# Shaping a helical minibinder against a Phascolarctobacterium amidase domain

The target is an N-acetylmuramoyl-L-alanine amidase domain-containing protein from Phascolarctobacterium, and the sequence used may be one domain of it.

Target sequence: MQMQISSAPLLTAAKLAELVALGHNRISQIYLHWTAGHYGQLYDDYHFNIDADGSIYQTCTQLTELKSHTWHRNTGAIGIALCCACGALPHNGRDTEFGKFPPTPRQIDAAGKLVAKLAQGLNIPIDRGNVLTHCEAALIDGYGPYSGDAETRWDLWYLRDSPGDGAIKPGGQVIRGKALSYAKSSPLV

The binder has 63 residues, with two helices joined by a loop.

Starting sequence: SRLEELEAEYKELKKKRYKLNKELVKNEDLAKGDPDVKRQMKEVNKEIDKVEEEIKEEKKKLQ

The two are predicted to dock like this:
Amino acid sequence: MQMQISSAPLLTAAKLAELVALGHNRISQIYLHWTAGHYGQLYDDYHFNIDADGSIYQTCTQLTELKSHTWHRNTGAIGIALCCACGALPHNGRDTEFGKFPPTPRQIDAAGKLVAKLAQGLNIPIDRGNVLTHCEAALIDGYGPYSGDAETRWDLWYLRDSPGDGAIKPGGQVIRGKALSYAKSSPLV
Amino acid sequence: SRLEELEAEYKELKKKRYKLNKELVKNEDLAKGDPDVKRQMKEVNKEIDKVEEEIKEEKKKLQ
Repeated sequence: MQMQISSAPLLTAAKLAELVALGHNRISQIYLHWTAGHYGQLYDDYHFNIDADGSIYQTCTQLTELKSHTWHRNTGAIGIALCCACGALPHNGRDTEFGKFPPTPRQIDAAGKLVAKLAQGLNIPIDRGNVLTHCEAALIDGYGPYSGDAETRWDLWYLRDSPGDGAIKPGGQVIRGKALSYAKSSPLV
Repeated sequence: SRLEELEAEYKELKKKRYKLNKELVKNEDLAKGDPDVKRQMKEVNKEIDKVEEEIKEEKKKLQ
């Protein structure tokens, strides 16, 4: 069960730099989620919450703070959640029903930018071994879609590539692709 | 000390998991993969959870 909170500060460039410095050599992986909640609902289970307008909230005091985001994979790892997808249904993946609170273009874009900044600052490779969606981690661990487990851990299985070509693609591919693009065009200062 | 032994064990378990993870991501479809490697992944995850709890308890004794 996720721990909803009423407010958190917006992430600033200065605070991000501070978090990265304190997390240096202590963080090796980034896990991407959606909250399965409404827009505007923030949860303390993640280091960052990204709301529908693309605003990034800092929901941790340090990157090493233990959060309960990804089963077996919480220590030494950052959890980033898109505040969206309440009522979403996975079906067979590509035909995901995103519900009344779909991931927004601004959320997806902000996730890519944040991943790029964190990965560059923490020297984390942007690949399927080190920057994963919850669904990808679950599949690797023998859970997730097709496992027959009632708790399939399927968030971000697929996303609409928006901003982008608008096609439905594996969610990790969408966000890692944007992060790689931002890393090339906006080197860490 | 007991904490140093646990932290060394933890580090080795994380290395083992990383190696298993690299093997499994060679599959384009992550739902596919050698069942034996996936079984090993589940076992190492259980061991990591156990060692993490032991580290937590050992740190409490040192406060």

The target site includes one loop bearing Trp71, His72, Arg73 and Thr75, and another bearing Arg128, Gly129 and Asn130. A strand supplies Gln29, while a helical stretch presents hydrophobic Leu139 and Ile140 between acidic Glu136 and Asp141.

Every structure and outcome described here is computed, not measured. Each variant is made from, and compared with, the current lead, initially the starting design.

## Asp49 to Gly

Binder Asp49, in helix 2, hydrogen-bonds to target His72. The replacement is predicted to be harmful and is dropped. Gly49 only grazes the histidine, although binder Tyr10 gains a hydrogen bond to target Thr75. The missing carboxylate and glycine's poor helix propensity probably outweigh that gain.

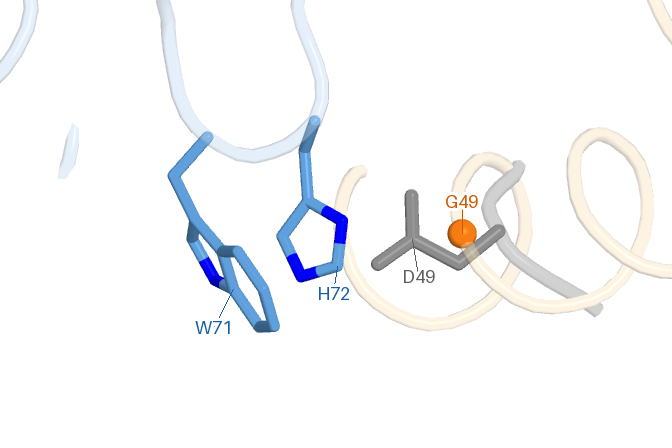
Asp49 to Gly near target Trp71 and His72, with the old side chain gray, the new residue orange and target residues blue. Each close-up shows one of several predicted models, with close polar atoms joined by dashes; the text goes by what most predictions agree on, which may be fewer bonds.

## Val25 to Tyr, Leu30 to Lys and Glu52 to Leu

Binder Val25 in helix 1 and Leu30 in the loop both rest against target Arg128 and Ile140, with Leu30 also reaching target Glu136 and Leu139. Binder Glu52, in helix 2, hydrogen-bonds to target Thr75. Predicted affinity falls sharply, and the starting design stays. No reliable binding arrangement emerges. Crowding or placing charge on the hydrophobic patch could be responsible, but the three effects cannot be separated.

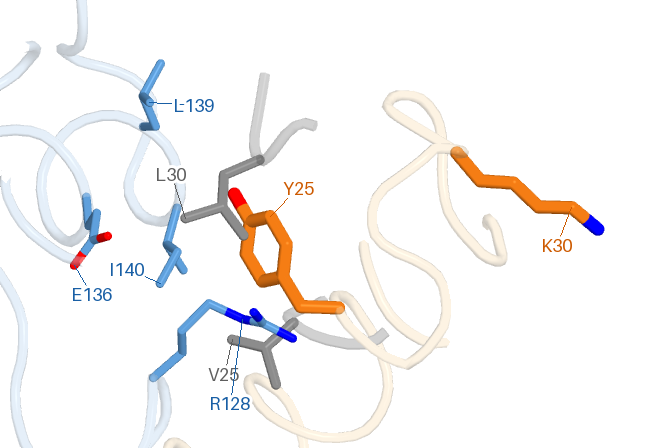
Val25 to Tyr and Leu30 to Lys, with target Arg128, Glu136, Leu139 and Ile140.

## Arg17 to Lys, Asn21 to Thr and Asn27 to Ser

In helix 1, binder Arg17 hydrogen-bonds to the backbone of target His72 and lies near target Arg73, another positive charge. Binder Asn21 hydrogen-bonds to that arginine and touches target Ile140, while the loop backbone at Asn27 bonds to target Arg128. This variant is predicted to bind much more tightly and becomes the current lead, carrying all three replacements forward.

Lys17 lies against target His72 and Arg73 and forms a salt bridge with target Asp141, which may offset the remaining repulsion. Thr21 and Ser27 keep their predecessors' hydrogen bonds. Binder Tyr10 gains a hydrogen bond to target Thr75, and binder Tyr18 meets target Gln29 and bonds to target Asn130. Meanwhile, binder Met41, Lys42 and Asn45 give up interactions with target Asp141 or Gly142. Helix 1 appears to seat better, though no single replacement can take the credit.

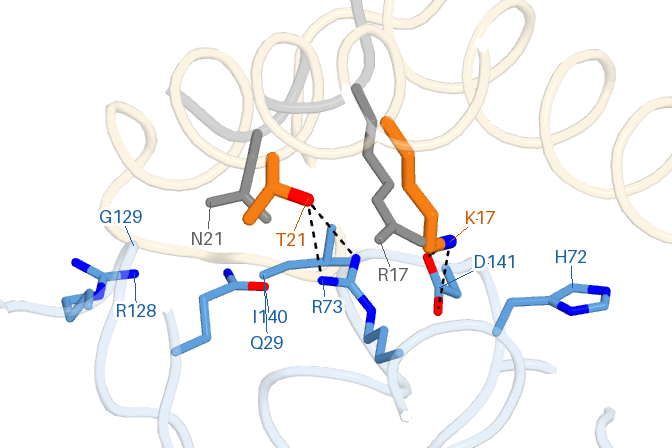
Arg17 to Lys and Asn21 to Thr, with target residues including His72, Arg73, Ile140 and Asp141.

## Glu28 to Lys

Binder Glu28, in the loop, makes a backbone hydrogen bond to target Arg128. By the model, the variant is far less likely to bind, so glutamate stays. The backbone bond survives, but binder Tyr10, Asn45 and Ile48 lose contacts with target Thr75, Trp71 and His72, respectively. Reversing a charge near an arginine may shift the whole binder.

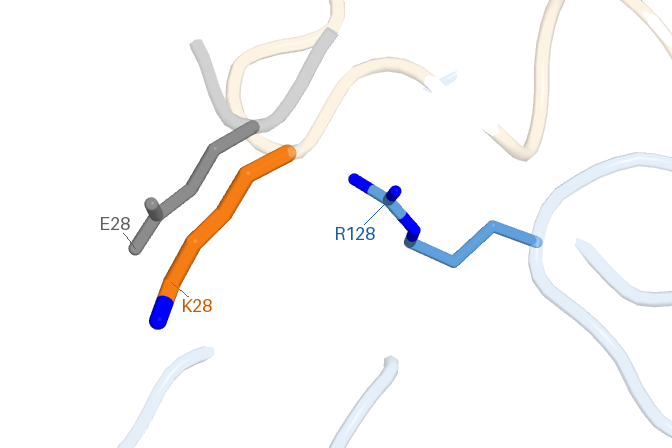
Glu28 to Lys beside target Arg128.

## Ala31 to Tyr, Met41 to Leu and Asn45 to Leu

Binder Ala31, in the loop, brushes target Leu139. In helix 2, Met41 lightly contacts target Arg73, Ile140 and Asp141, while Asn45 sits against target Trp71 and His72, with a backbone hydrogen bond to the latter. The combination is predicted to be very harmful and is discarded. The model cannot place the binder with confidence, so contacts offer no explanation.

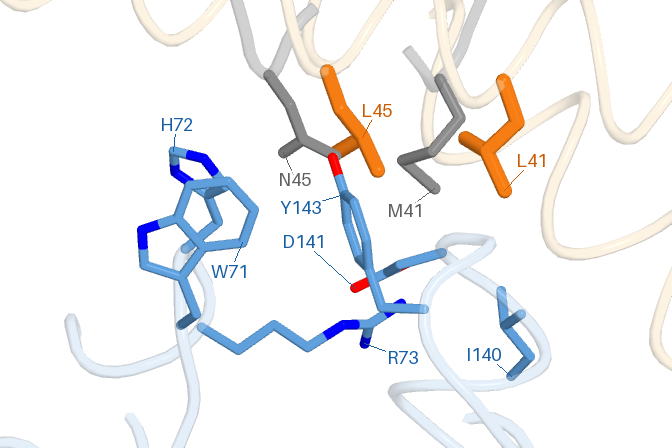
Asn45 to Leu and Met41 to Leu, with target residues including Trp71, His72, Arg73 and Asp141.

## Lys17 to Glu, Lys38 to His and Glu52 to Pro

Binder Lys17 pairs with target Asp141. In helix 2, Lys38 hydrogen-bonds to the backbone of target Leu139, and Glu52 now only skims target His72. Predicted affinity falls steeply, leaving the current lead in place. The variant's position is uncertain. Glutamate could repel target Asp141, and proline could disrupt helix 2.

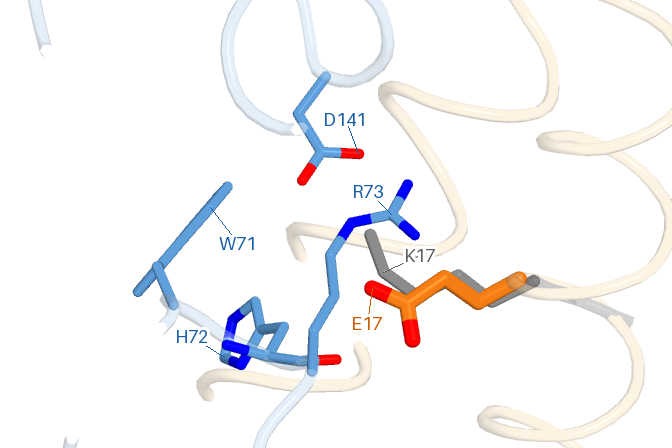
Lys17 to Glu, overlaid on the earlier design's pose, with target Trp71, His72, Arg73 and Asp141.

## Asn45 to Leu

Binder Asn45, which contacts target Trp71 and His72, is now replaced alone. The variant is predicted to bind much more weakly and is set aside. Leu45 rests against target Arg73 instead, and binder Lys17 loses both its packing and its salt bridge. A hydrophobic side chain here seems to disturb a polar network involving both helices.

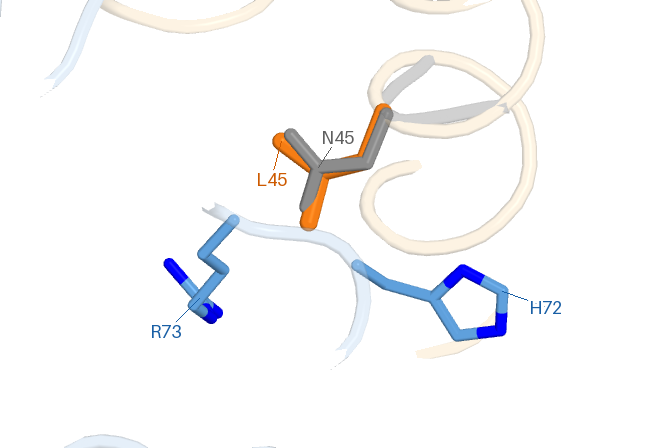
Asn45 to Leu near target His72 and Arg73, with the old binder overlaid on the new pose.

## Tyr18 to Asn, Val25 to Asp and Ile48 to Asn

In helix 1, binder Tyr18 contacts target Gln29 and Asn130, and Val25 meets target Arg128, Gly129 and Ile140. Binder Ile48, in helix 2, leans on target His72. By the model, this variant is much less likely to bind, and it is dropped. No dependable complex is predicted, perhaps because three packing groups become small polar or charged ones at once.

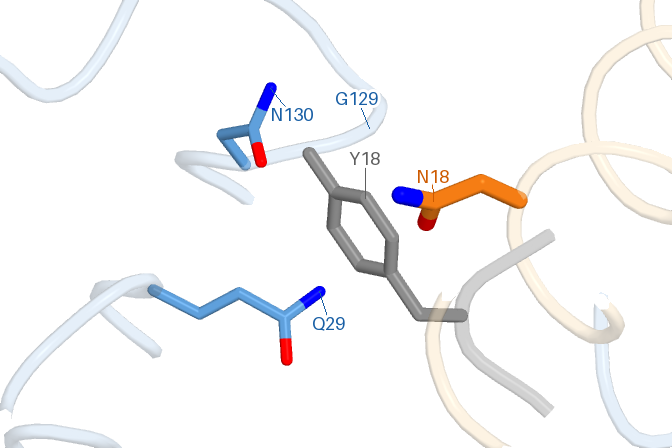
Tyr18 to Asn, with target Gln29, Gly129 and Asn130.

## Leu30 to Ala

From the loop, binder Leu30 reaches target Arg128, Glu136, Leu139 and Ile140. Shortening it is predicted to be strongly harmful, so leucine stays. This replacement alone leaves the binder without a well-defined placement, suggesting that leucine's hydrophobic bulk anchors the loop.

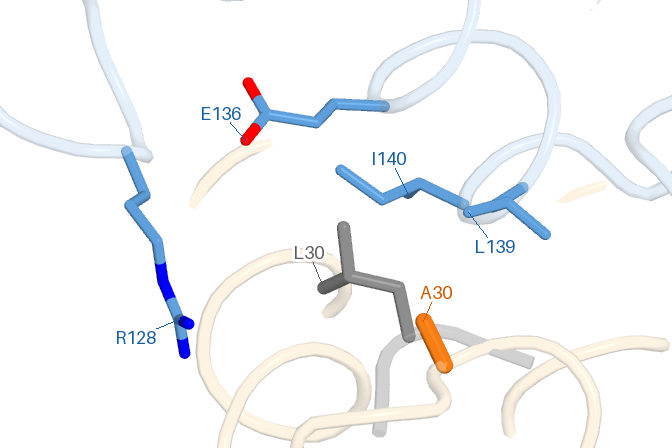
Leu30 to Ala, with target Arg128, Glu136, Leu139 and Ile140.

## Asp49 to Glu

Binder Asp49 still hydrogen-bonds to target His72, and glutamate keeps its charge while adding a methylene group. Predicted affinity falls substantially, and aspartate is retained. Glu49 touches the histidine without the hydrogen bond, while binder Lys17 and Asn45 lose their packing against target His72 and Trp71, respectively. Together with the glycine result, this suggests that the position needs a carboxylate at a particular reach.

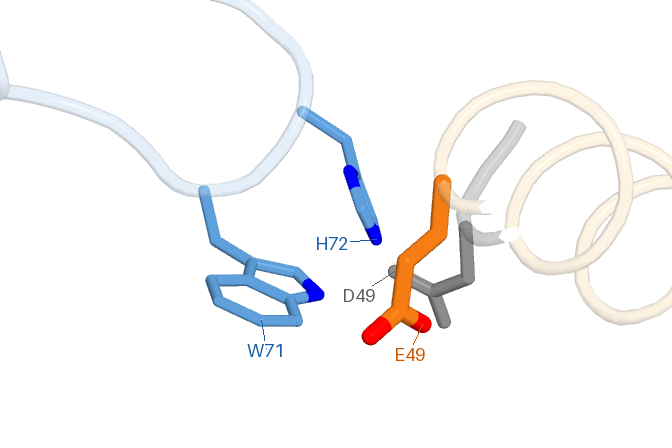
Asp49 to Glu beside target Trp71 and His72.

## Lys17 to Phe, Lys38 to His and Ile48 to Met

Binder Lys17, Lys38 and Ile48 engage target Asp141, Leu139 and His72, respectively. The variant is predicted to bind far more weakly and is not kept. Its docking is unresolved. Phenylalanine cannot form a salt bridge and histidine has less reach than lysine, so either could contribute.

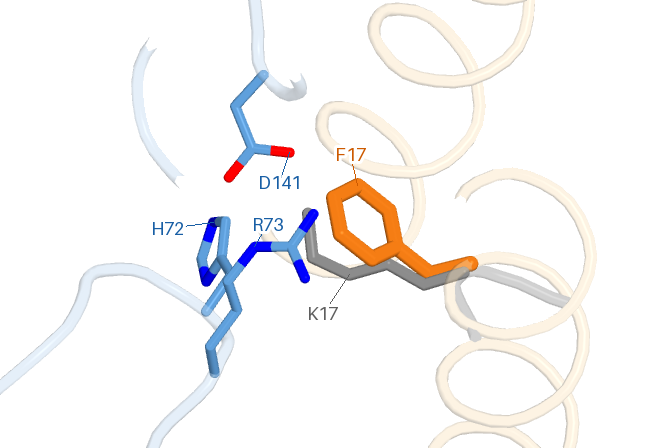
Lys17 to Phe, overlaid on the earlier design's pose, with target His72, Arg73 and Asp141.

## Tyr10 to Lys, Val25 to Phe and Lys38 to Leu

Binder Tyr10, in helix 1, bonds to target Thr75, Val25 fits against target Gly129 and Ile140, and Lys38 bonds to the target backbone. These replacements are predicted to be severely harmful, and none is kept. The model settles on no convincing arrangement. Lost hydrogen bonds and crowding by phenylalanine are plausible causes.

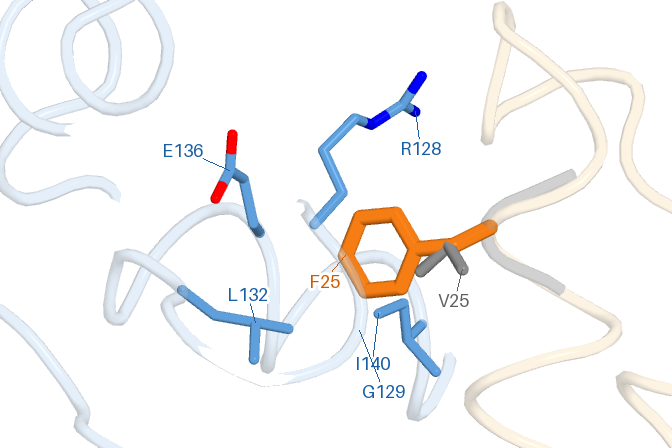
Val25 to Phe, overlaid on the earlier design's pose, with target residues including Arg128, Gly129 and Ile140.

## Lys17 to Glu, Leu30 to Met and Asn45 to Gln

Binder Lys17 pairs with target Asp141, Leu30 covers the target's hydrophobic patch, and Asn45 meets target Trp71 and His72. Predicted affinity falls greatly, so the current lead stands. Glu17 has no salt bridge and scarcely reaches target His72. Met30 keeps leucine's partners except target Leu139, to which binder Lys38 also loses its bond. Gln45 touches target His72 and bonds to target Asp141, apparently without making up for these losses.

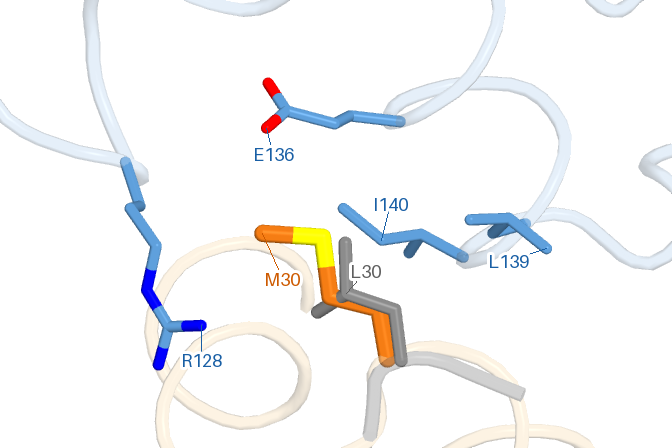
Leu30 to Met, with target Arg128, Glu136, Leu139 and Ile140.

## Tyr18 to His, Ser27 to Thr and Glu52 to Arg

Binder Tyr18 hydrogen-bonds to target Asn130, Ser27 bonds through its backbone to target Arg128, and Glu52 grazes target His72. By the model, the variant is far less likely to bind, and it is discarded. Its contacts cannot be reliably assigned, so the cause remains open.

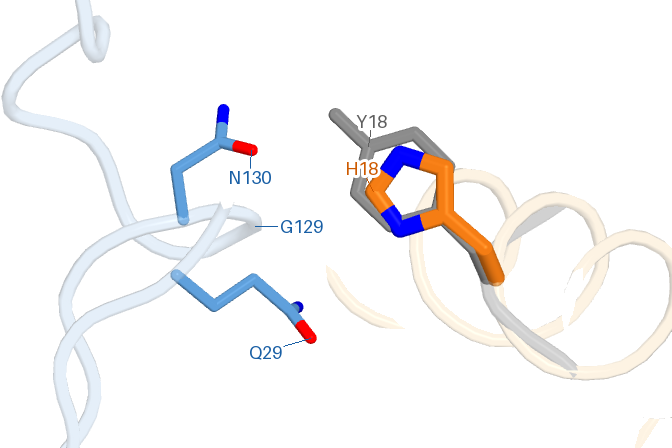
Tyr18 to His, overlaid on the earlier design's pose, with target Gln29, Gly129 and Asn130.

## Lys17 to Gln, Met41 to Lys and Asp49 to Ser

Binder Lys17 pairs with target Asp141, Met41 lies at the edge of target Arg73, and Asp49 bonds to target His72. The variant is predicted to bind much more weakly and is dropped. No trustworthy placement results. Removing the salt bridge, adding positive charge near the arginine and losing the carboxylate may each play a part.

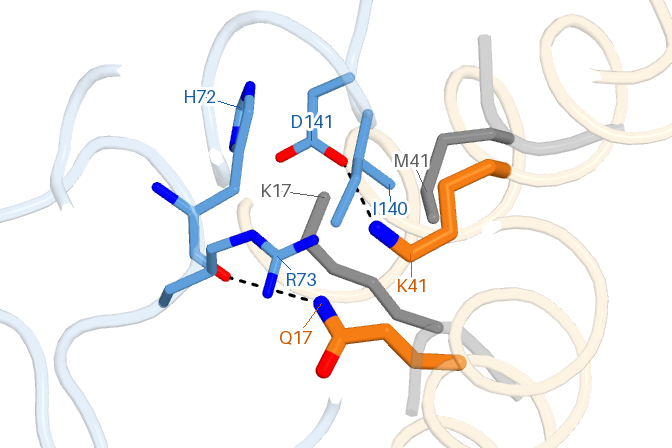
Lys17 to Gln and Met41 to Lys, with target His72, Arg73, Ile140 and Asp141.

## Lys22 to Gln

Binder Lys22, in helix 1, forms a salt bridge with target Asp127. The replacement is predicted to be helpful, and this variant becomes the current lead. Gln22 nestles against target Gly129 and hydrogen-bonds to its backbone. A closely fitted neutral amide may be worth more here than a charge pair, which must compete with water.

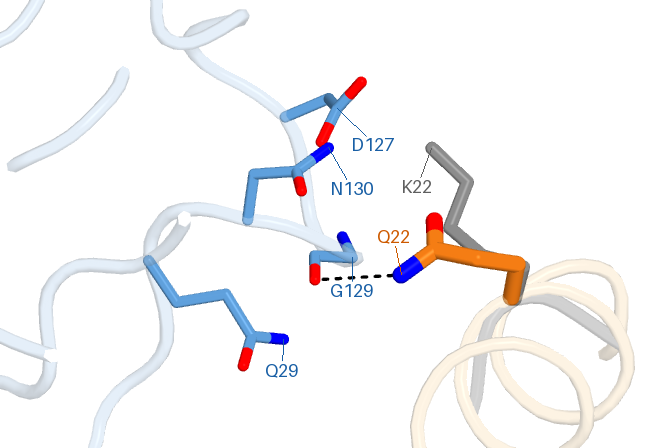
Lys22 to Gln, with target Gln29, Asp127, Gly129 and Asn130.

## What this target wants from a binder

The best design combines Arg17 to Lys, Asn21 to Thr, Lys22 to Gln and Asn27 to Ser. It is predicted to bind much more tightly than the starting design, with a confidently modelled interface.

Final sequence: SRLEELEAEYKELKKKKYKLTQELVKSEDLAKGDPDVKRQMKEVNKEIDKVEEEIKEEKKKLQ

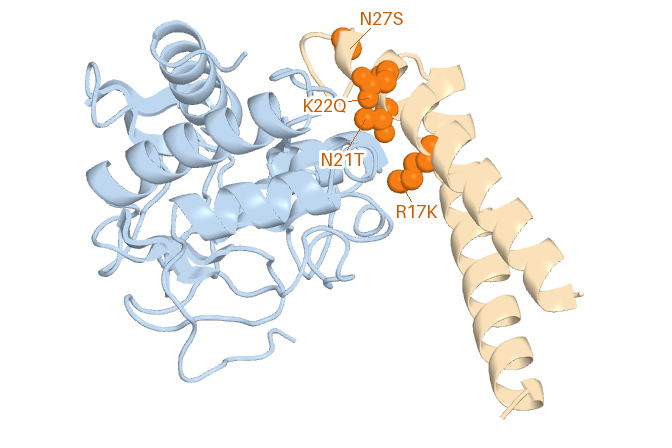
The final complex, with the target pale blue, the binder pale orange and side chains that differ from the start as orange spheres.

The predictions favor aliphatic binder residues, Leu24, Val25 and Leu30, over target Ile140. Around target His72, Arg73 and Asp141, they favor a polar set: binder Lys17 for the salt bridge, and compact Thr21, Asn45 and Asp49 for hydrogen bonds, with Ile48 packing alongside. At target Arg128 and Gly129, they favor backbone bonds from binder Ser27 and acidic Glu28, plus a neutral amide at position 22. Binder Tyr10, Tyr18 and Lys38 add hydrogen bonds to target Thr75, Asn130 and the Leu139 backbone.

The evidence is most direct at binder positions 22, 28, 30, 45 and 49, each changed alone. The other preferences are inferred from combined replacements or modelled contacts. The predictions argue against reversing the charge at 28, trimming Leu30 to alanine, placing leucine at 45, and lengthening or removing the Asp49 side chain. More tentatively, they disfavor aromatic or acidic residues at 25 and loss of the positive charge at 17.